The binder covered a patch of a barstar family protein from Gammaproteobacteria where a strand ran beside two helices, presenting a mix of hydrophobic and charged side chains. The binder was a 78-residue minibinder, and each mutant was made from the running best and compared with it. All structures and shifts in binding described here came from computation, not from measurement.

Target sequence: MTMKSFFVRLDPLISSADEFLKSMYYLLWFPGYFGFNWNSLYDCLRDFEWISYTKIVIEHDSLPNIPDFELKIYLEILRDAVIDWEKDESHQLEVVFYEKNRMRIYNILMRD

Starting binder: NEVRIKFRDHLRLFELMEAGKESPELHEEAKAFARKRGFRYVSVSEEEDDDPDYYWIVDTFRLSDGQELPIERRIRRQ

The predicted pose of the binder on its target:
């Protein structure tokens, strides 16, 4: 069995939550029951039964240009998903950002 | 050519940085974690808190791209 990754890269020019959720839907092959909202994203990132690859990599060339409160929701969804997949051998979820965004991610996720 | 970081690797650092604000032990762990990751220690400074009974010790590390990483600890004045 090949240990190749299912690799996706988010478009840096996304400027709305609707565009972002659509991009995730198409890139990650979300099933037709995806609701195009943050709750549905939460559920889909913790499922991946439709993806046969063990390792899934989501790379962000930049943070989406959406309001900070929604970006915080997204980062929290990613945090919880990454941690939860560590408990499950069926998939590994790796989330990648550029180093230049480290402090902004920290400020949004950990501070107000 | 931008350097990429794994979110999972930085979650632990972020947790230690926040918890270390109120815990000397976790503050030292945050600094140790930064050193293990190759962050270069630059300086230490004191900064004022809004509450005059407290102040901050700020240990500044520098990243490979030149950005600064502040690791902070809140100190109660005697």
């Amino acid at each position: 069995m090949t240990m190749k990754s299912f690799f996706v890269r988010l478009d840096p020019l996304i400027s709305s939550a609707d565009e972002f959720l659509k991009s995730m839907y198409y890139l990650l092959w979300f099933p037709g029951y995806f609701g195009f909202n943050w709750n549905s994203l939460y559920d889909c990132l913790r499922d991946f039964e439709w993806i046969s690859y063990t390792k899934i990599v989501i790379e962000h060339d930049s943070l989406p240009n959406i309001p900070d409160f929604e970006l915080k929701i997204y980062l929290e969804i990613l945090r919880d998903a990454v941690i939860d997949w560590e408990k499950d051998e069926s998939h590994q979820l790796e989330v990648v950002f550029y180093e230049k965004n480290r402090m902004r991610i920290y400020n949004i996720l950990m501070r107000d | 050519n931008e350097v990429r970081i794994k979110f999972r690797d930085h979650l632990r650092l972020f947790e230690l940085m926040e918890a270390g604000k109120e815990s000397p032990e976790l503050h030292e762990e945050a600094k140790a974690f930064a050193r293990k990751r190759g962050f270069r220690y630059v300086s230490v400074s004191e900064e004022e808190d809004d509450d005059p009974d407290y102040y901050w010790i700020v240990d500044t590390f520098r990243l490979s791209d030149g950005q600064e990483l502040p690791i902070e600890r809140r100190i109660r004045r005697q």

The first mutant combined R8S and M17L in the binder's first helix. R8 had touched target V82 and formed a salt bridge with E86, while M17 lay against target Y106. The result was predicted parity in affinity, so the start remained the running best. S8 only grazed the former partners of R8 and L17 still met target Y106, suggesting that the salt bridge was dispensable.

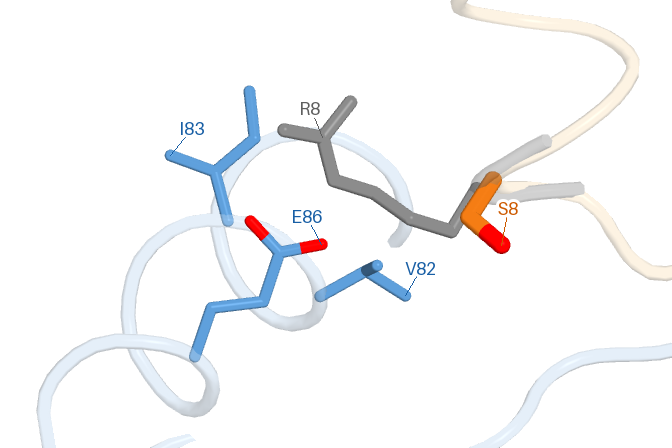
R8S near target V82, I83 and E86, with the old side chain gray, the new one orange and target residues blue. Throughout, dashed lines are the polar contacts of just the one model drawn; some don't hold up in repeat predictions, and the text doesn't count them.

K6S and F7V came together. Binder K6 had paired with target E94, and F7 sat among target L78, R79, V95, F97 and L109, with a backbone hydrogen bond to V95. The changes severely compromised predicted affinity and were dropped. No reliable bound arrangement emerged. Valine may have underfilled the hydrophobic pocket, though neither change was tested alone.

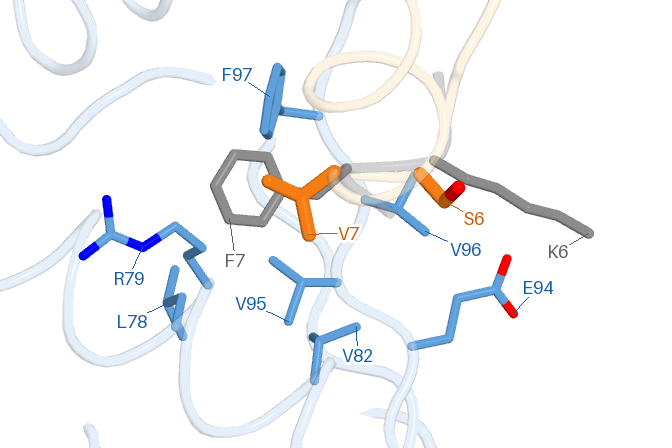
F7V and K6S with target L78, R79, E94, V95 and F97.

R8S was next paired with H10I, replacing both the arginine that bridged to target E86 and a histidine hydrogen-bonded to target R102. This mutant was predicted to perform on par with the running best and was not kept. S8 had no lasting contact, while I10 rested on target I105 and Y106. The added hydrophobic contact may have offset the polar losses.

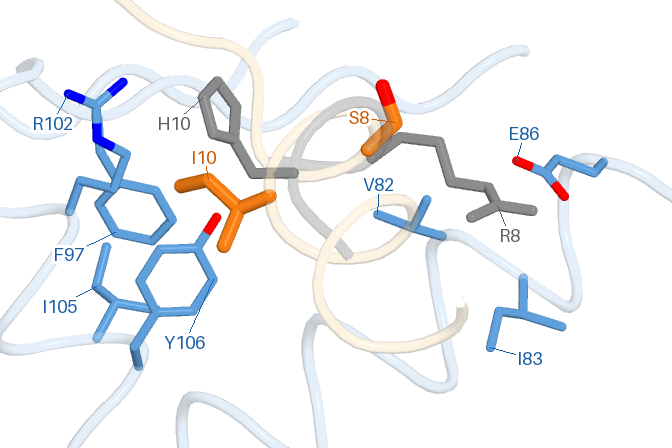
H10I and R8S with target V82, E86, R102, I105 and Y106.

F7L and F14Y altered the binder's pocket residue and a second ring, which lay across target R102, I105, Y106 and M110. The pair gave a loss of predicted affinity and was set aside. L7 kept the backbone bond but no longer reached target R79 or L109, and Y14 hydrogen-bonded to the backbone of target R102 and Y106. Poorer filling of the pocket was a plausible cause.

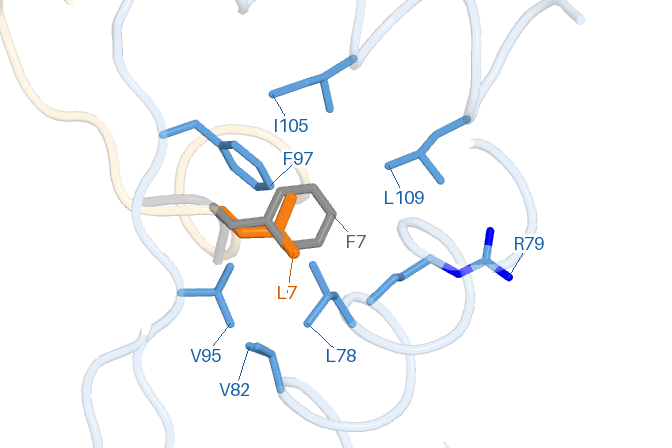
F7L among target L78, R79, V95, F97 and L109.

F14L replaced that same second ring, and the accompanying D65H removed a binder loop charge lying close to target E99. Together they spared predicted affinity without displacing the running best. L14 touched target Y106, L109 and M110, and H65 had no stable partner. Position 14 apparently could manage with a nonaromatic hydrophobe, at least in this pairing.

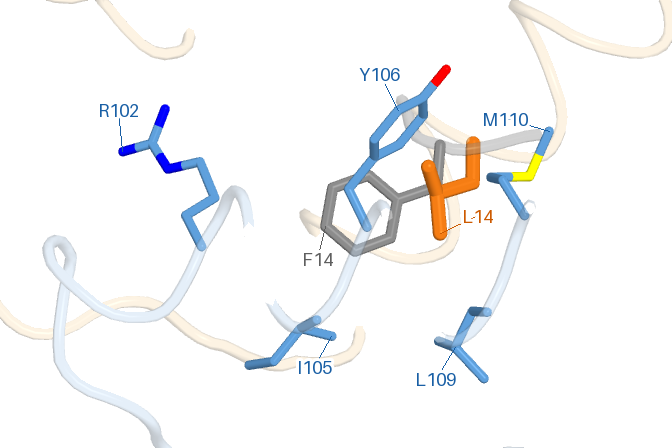
F14L beside target R102, I105, Y106, L109 and M110.

Another mutant carried E18W and L63R. Binder E18 had hydrogen-bonded to target Y106 and touched M110, while L63 leaned on target R102. It was predicted to perform far worse than the running best and was discarded. The complex could not be placed with confidence. Crowding by tryptophan or repulsion between the new arginine and target R102 could each have contributed.

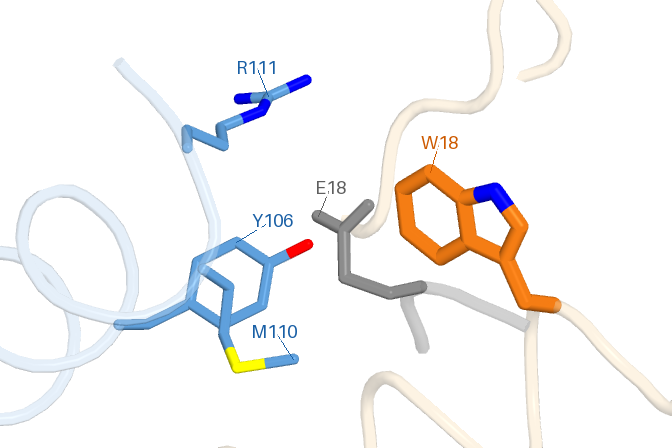
E18W, laid onto the earlier design's pose, near target Y106, M110 and R111.

F7Y and F14Y added a hydroxyl to each binder ring, one in the pocket by target L78 and the other by target Y106. Predicted affinity stayed at parity, and the start was retained. Y7 preserved the pocket contacts and hydrogen-bonded to the backbone of target L75, while Y14 again bonded to target backbone. Since this mutant shared F14Y with the F7L mutant, the comparison pointed to leucine as the source of that earlier loss.

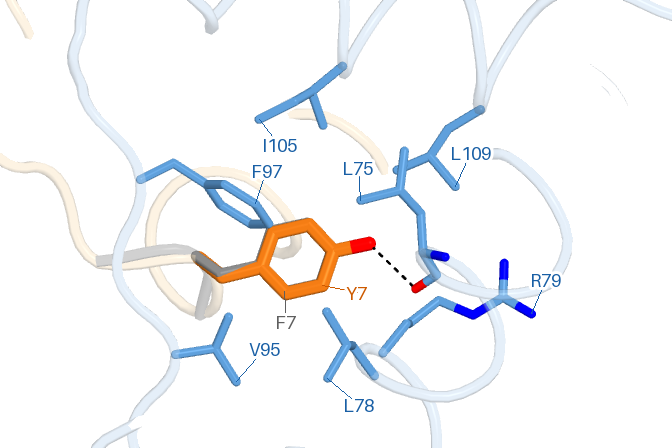
F7Y among target L75, L78, R79, V95, F97 and L109.

I5Q changed a residue of the binder's first strand that made a backbone hydrogen bond with target F97 and touched F97, E99 and R102. The change left predicted affinity about the same and was not carried forward. Q5 kept the backbone bond and the contact with target E99. Strand pairing, which uses main-chain atoms, seemed to tolerate the swap here.

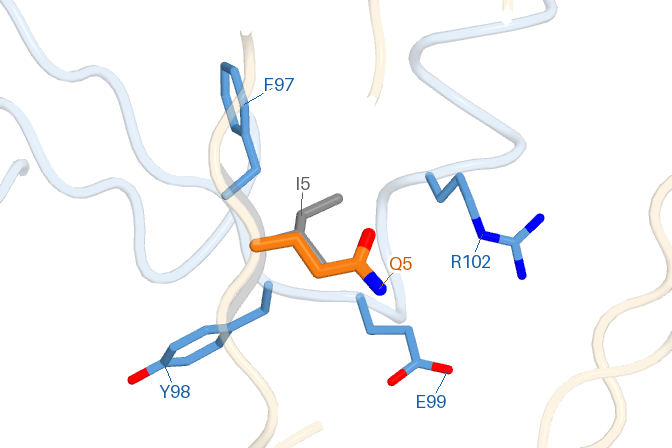
I5Q beside target F97, Y98, E99 and R102.

K6T and H10L replaced the binder's salt-bridge partner for target E94 and its hydrogen-bond partner for target R102. In the prediction this mutant performed better than the running best and took its place. T6 still touched target E94, L10 lay against target F97 and R102, and binder R37 gained a salt bridge with target E99. Threonine suits strands and leucine suits an aromatic neighbor, but their contributions could not be separated.

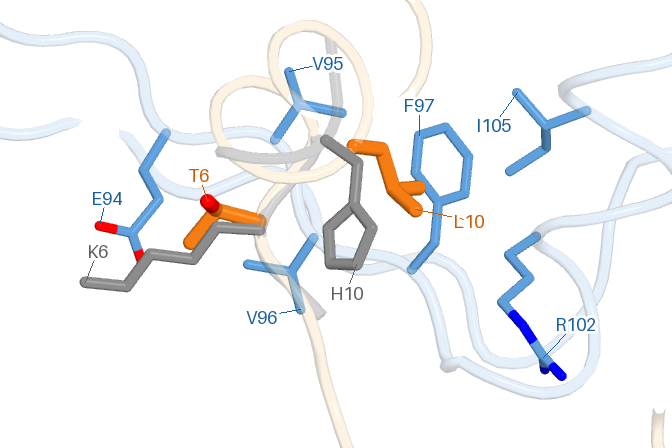
K6T and H10L with target E94, V96, F97 and R102.

I5Q was then applied to this new background, where I5 paired with the backbone of target F97 and touched E99. It brought a loss in predicted affinity, so isoleucine stayed. Q5 hydrogen-bonded to target R102, while the bridge from binder R37 to target E99 disappeared. The new bond may not have repaid the cost of taking a polar group out of water.

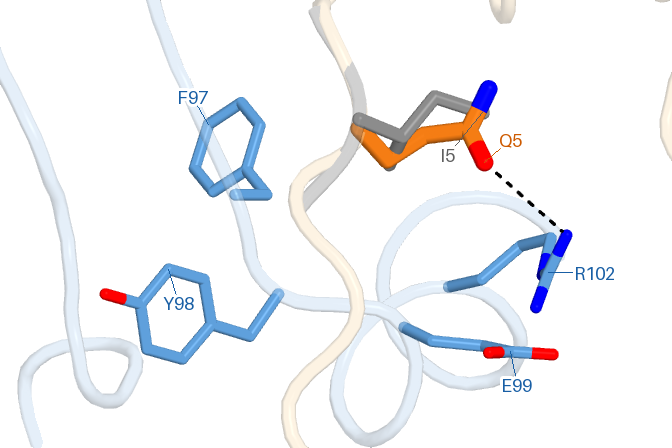
I5Q with target F97, E99 and R102.

F7E put a carboxylate in place of the binder ring that nestled against target L78, V95, F97 and L109. It sharply compromised predicted affinity and was rejected. No dependable bound structure was obtained, but burying a negative charge among hydrophobic side chains would be expected to be costly.

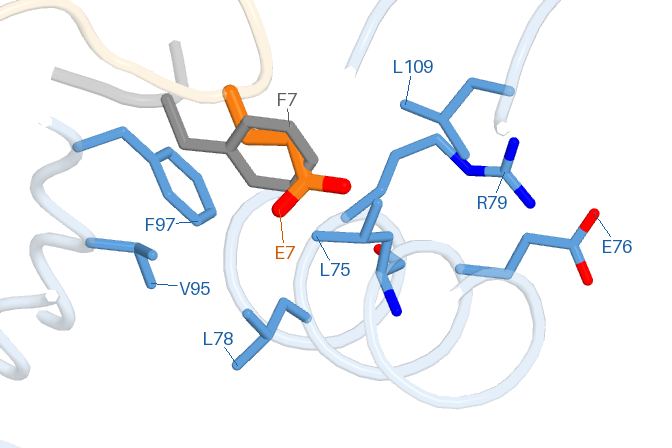
F7E with target L75, L78, R79, V95, F97 and L109.

R4W replaced a binder strand residue that bridged to target E59, lay over V96 and Y98, and sat near the like charge of target R9. The mutant was computed to perform on par with the running best, and R4 remained. W4 spread over target E59, H60, V96, F97 and Y98. Broader packing and relief of repulsion may have balanced the missing salt bridge.

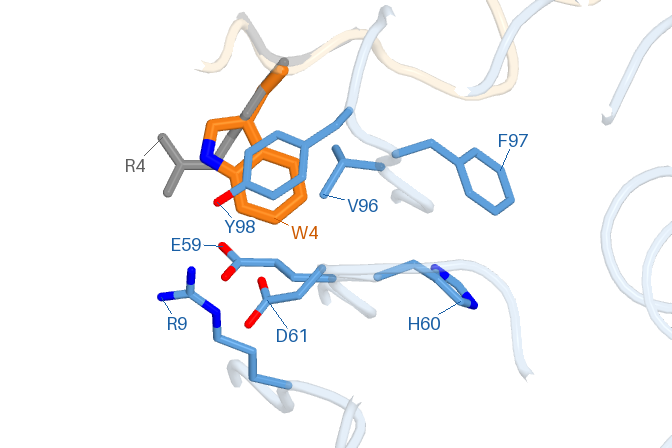
R4W near target R9, E59, H60, V96 and Y98.

D65N neutralized a binder loop residue that by then only brushed target K100. It yielded a gain in predicted affinity and joined the running best. N65 had no persistent target contact, though binder F14 gained one with target R102. Removing a negative charge in the vicinity of target E99 might have helped, but the mutant containing D65H had shown no gain, and the contacts did not settle the matter.

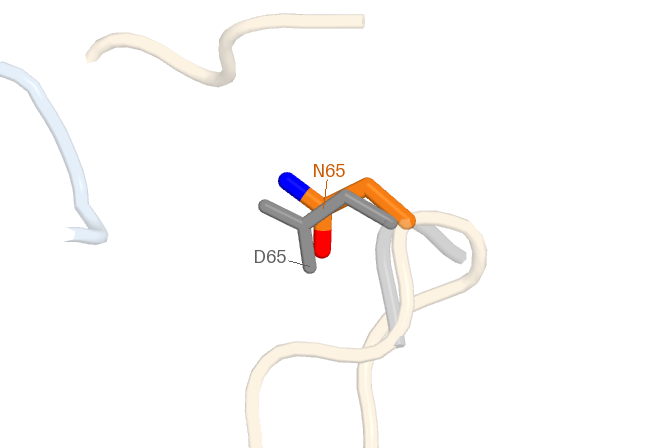
D65N, with the old binder laid onto the new pose and no target residue close enough to draw.

I5Q was made again with N65 in place, where the only target contact of I5 was its backbone bond to F97. Here the change greatly compromised predicted affinity and was left out. Q5 kept that bond and touched target E99, while binder E68 and L69 lost contacts with target R102, and binder R8 lost packing against target E86. The local contacts did not explain so large a drop; the binder may have shifted more widely.

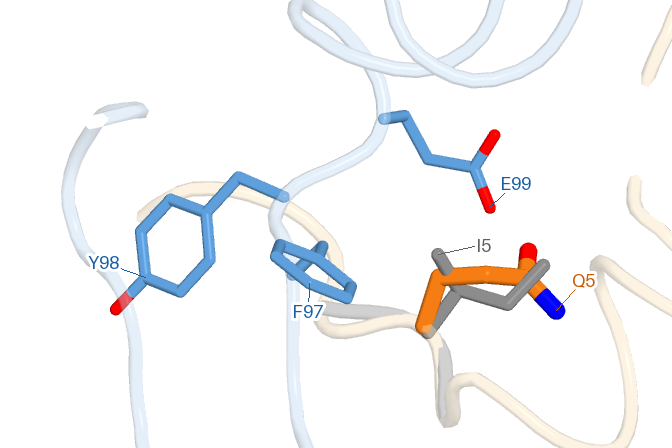
I5Q next to target F97, Y98 and E99.

R4K exchanged one positive side chain for another where the binder met target E59, V96 and Y98. This mutant was predicted to match the running best, which stayed unchanged. K4 reproduced the salt bridge, the packing and the proximity to target R9, which probably accounted for the tie.

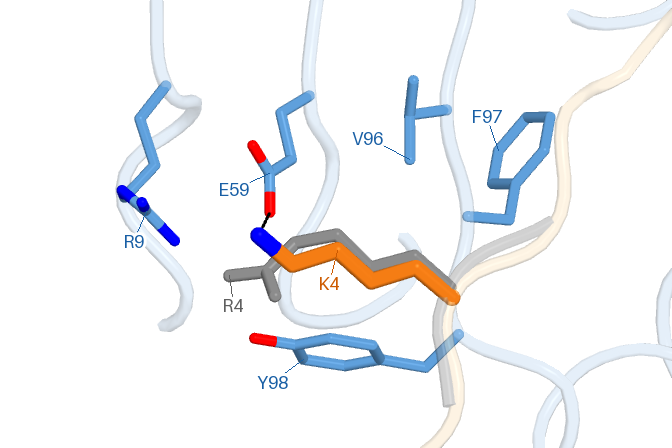
R4K near target R9, E59, V96 and Y98.

R37L altered the binder's second helix, where R37 no longer held a steady contact with the target. A predicted affinity gain followed, and the change was carried forward. L37 made no regular contact either, and binder L10 lost its contact with target F97, so the interface offered no direct explanation. An effect on the binder's own fold or charge was possible.

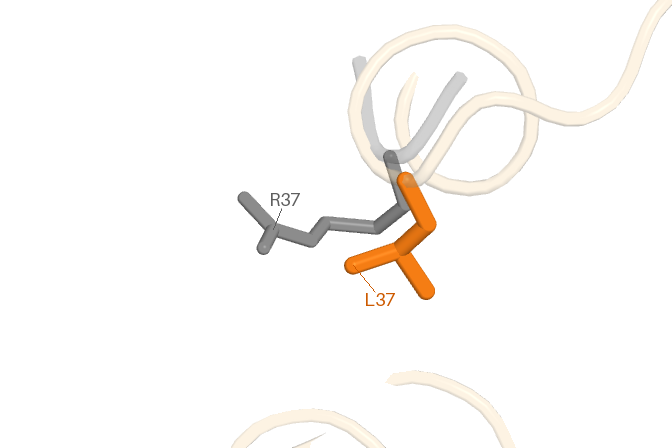
R37L, with no target residue near enough to be drawn.

I5H and F39D changed two binder residues that both touched target E99, one from the strand paired with target F97 and one from a loop. The pair boosted predicted affinity and became the running best. H5 kept the strand pairing and hydrogen-bonded to target E99, while D39 formed a salt bridge with target R102 despite lying near the like charge of E99. These polar pairings may have outweighed the loss of bonds to target K100 and Y106, though neither change could be credited alone.

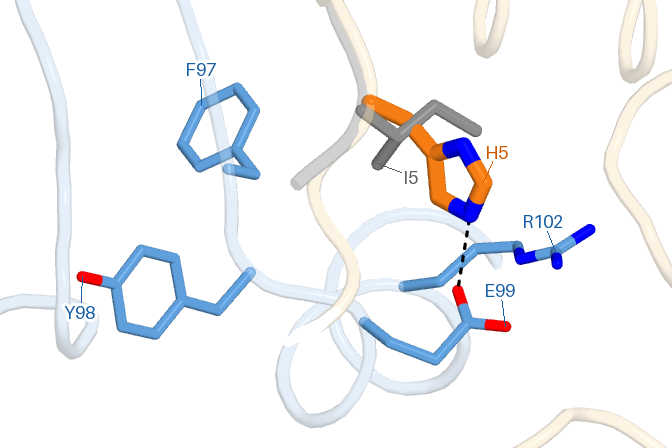
I5H beside target F97, Y98, E99 and R102.

F7V and R8G shortened the binder's pocket residue and the adjacent arginine that met target V82 and E86. The mutant was predicted to perform far worse than the running best and was not adopted. V7 touched target V82, V95 and F97 but fell short of L78, R79 and L109, and G8 had no stable contact. An underfilled pocket would fit the earlier valine and leucine results, and glycine may also have loosened the helix.

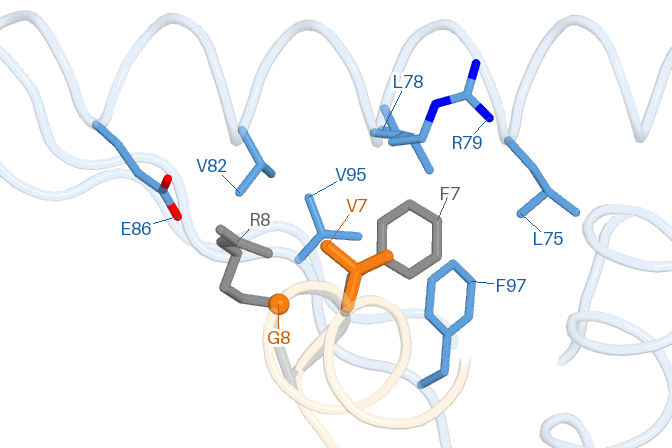
F7V and R8G with target L78, R79, V82, E86, V95 and F97.

The best design overall carried I5H, K6T, H10L, R37L, F39D and D65N. It ranked far above the start in predicted binding, and its interface was modelled with confidence.

Final binder: NEVRHTFRDLLRLFELMEAGKESPELHEEAKAFARKLGDRYVSVSEEEDDDPDYYWIVDTFRLSNGQELPIERRIRRQ

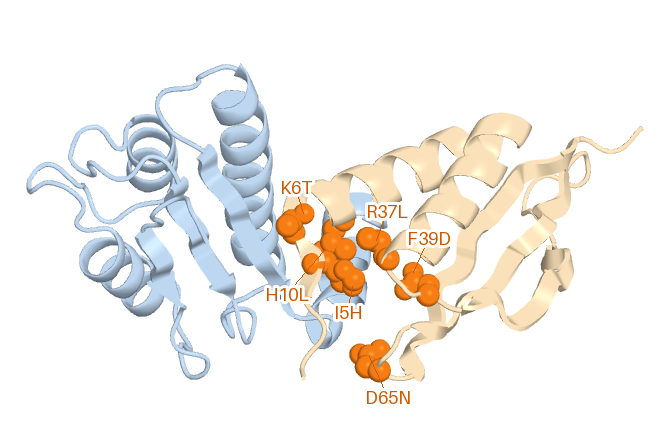
The whole final complex, with the target pale blue, the binder pale orange and side chains that differ from the start as orange spheres.

The predictions favored a binder whose backbone at positions 3, 5 and 7 paired with target E99, F97 and V95, and which placed a large aromatic side chain at position 7, in the pocket lined by target L78, V95, F97 and L109. Phenylalanine or tyrosine served there. Further along the helix, hydrophobic side chains suited binder position 10, beside target F97 and R102, and position 14, beside target Y106 and M110, where phenylalanine, tyrosine and leucine all appeared workable. Binder position 4 accepted arginine, lysine or tryptophan, and the salt bridges from positions 6 and 8 seemed optional.

Around target E99 and R102, the favored arrangement was binder H5 together with D39 and a neutral N65, and leucine was preferred to arginine at position 37 for reasons that remained unclear. The predictions argued against a smaller or negatively charged residue at binder position 7, against E18W combined with L63R, and against glutamine at position 5 once T6 and L10 were present. That glutamine ranged from harmless to very damaging as the background changed, so predicted tolerance in one design was no guarantee for the next.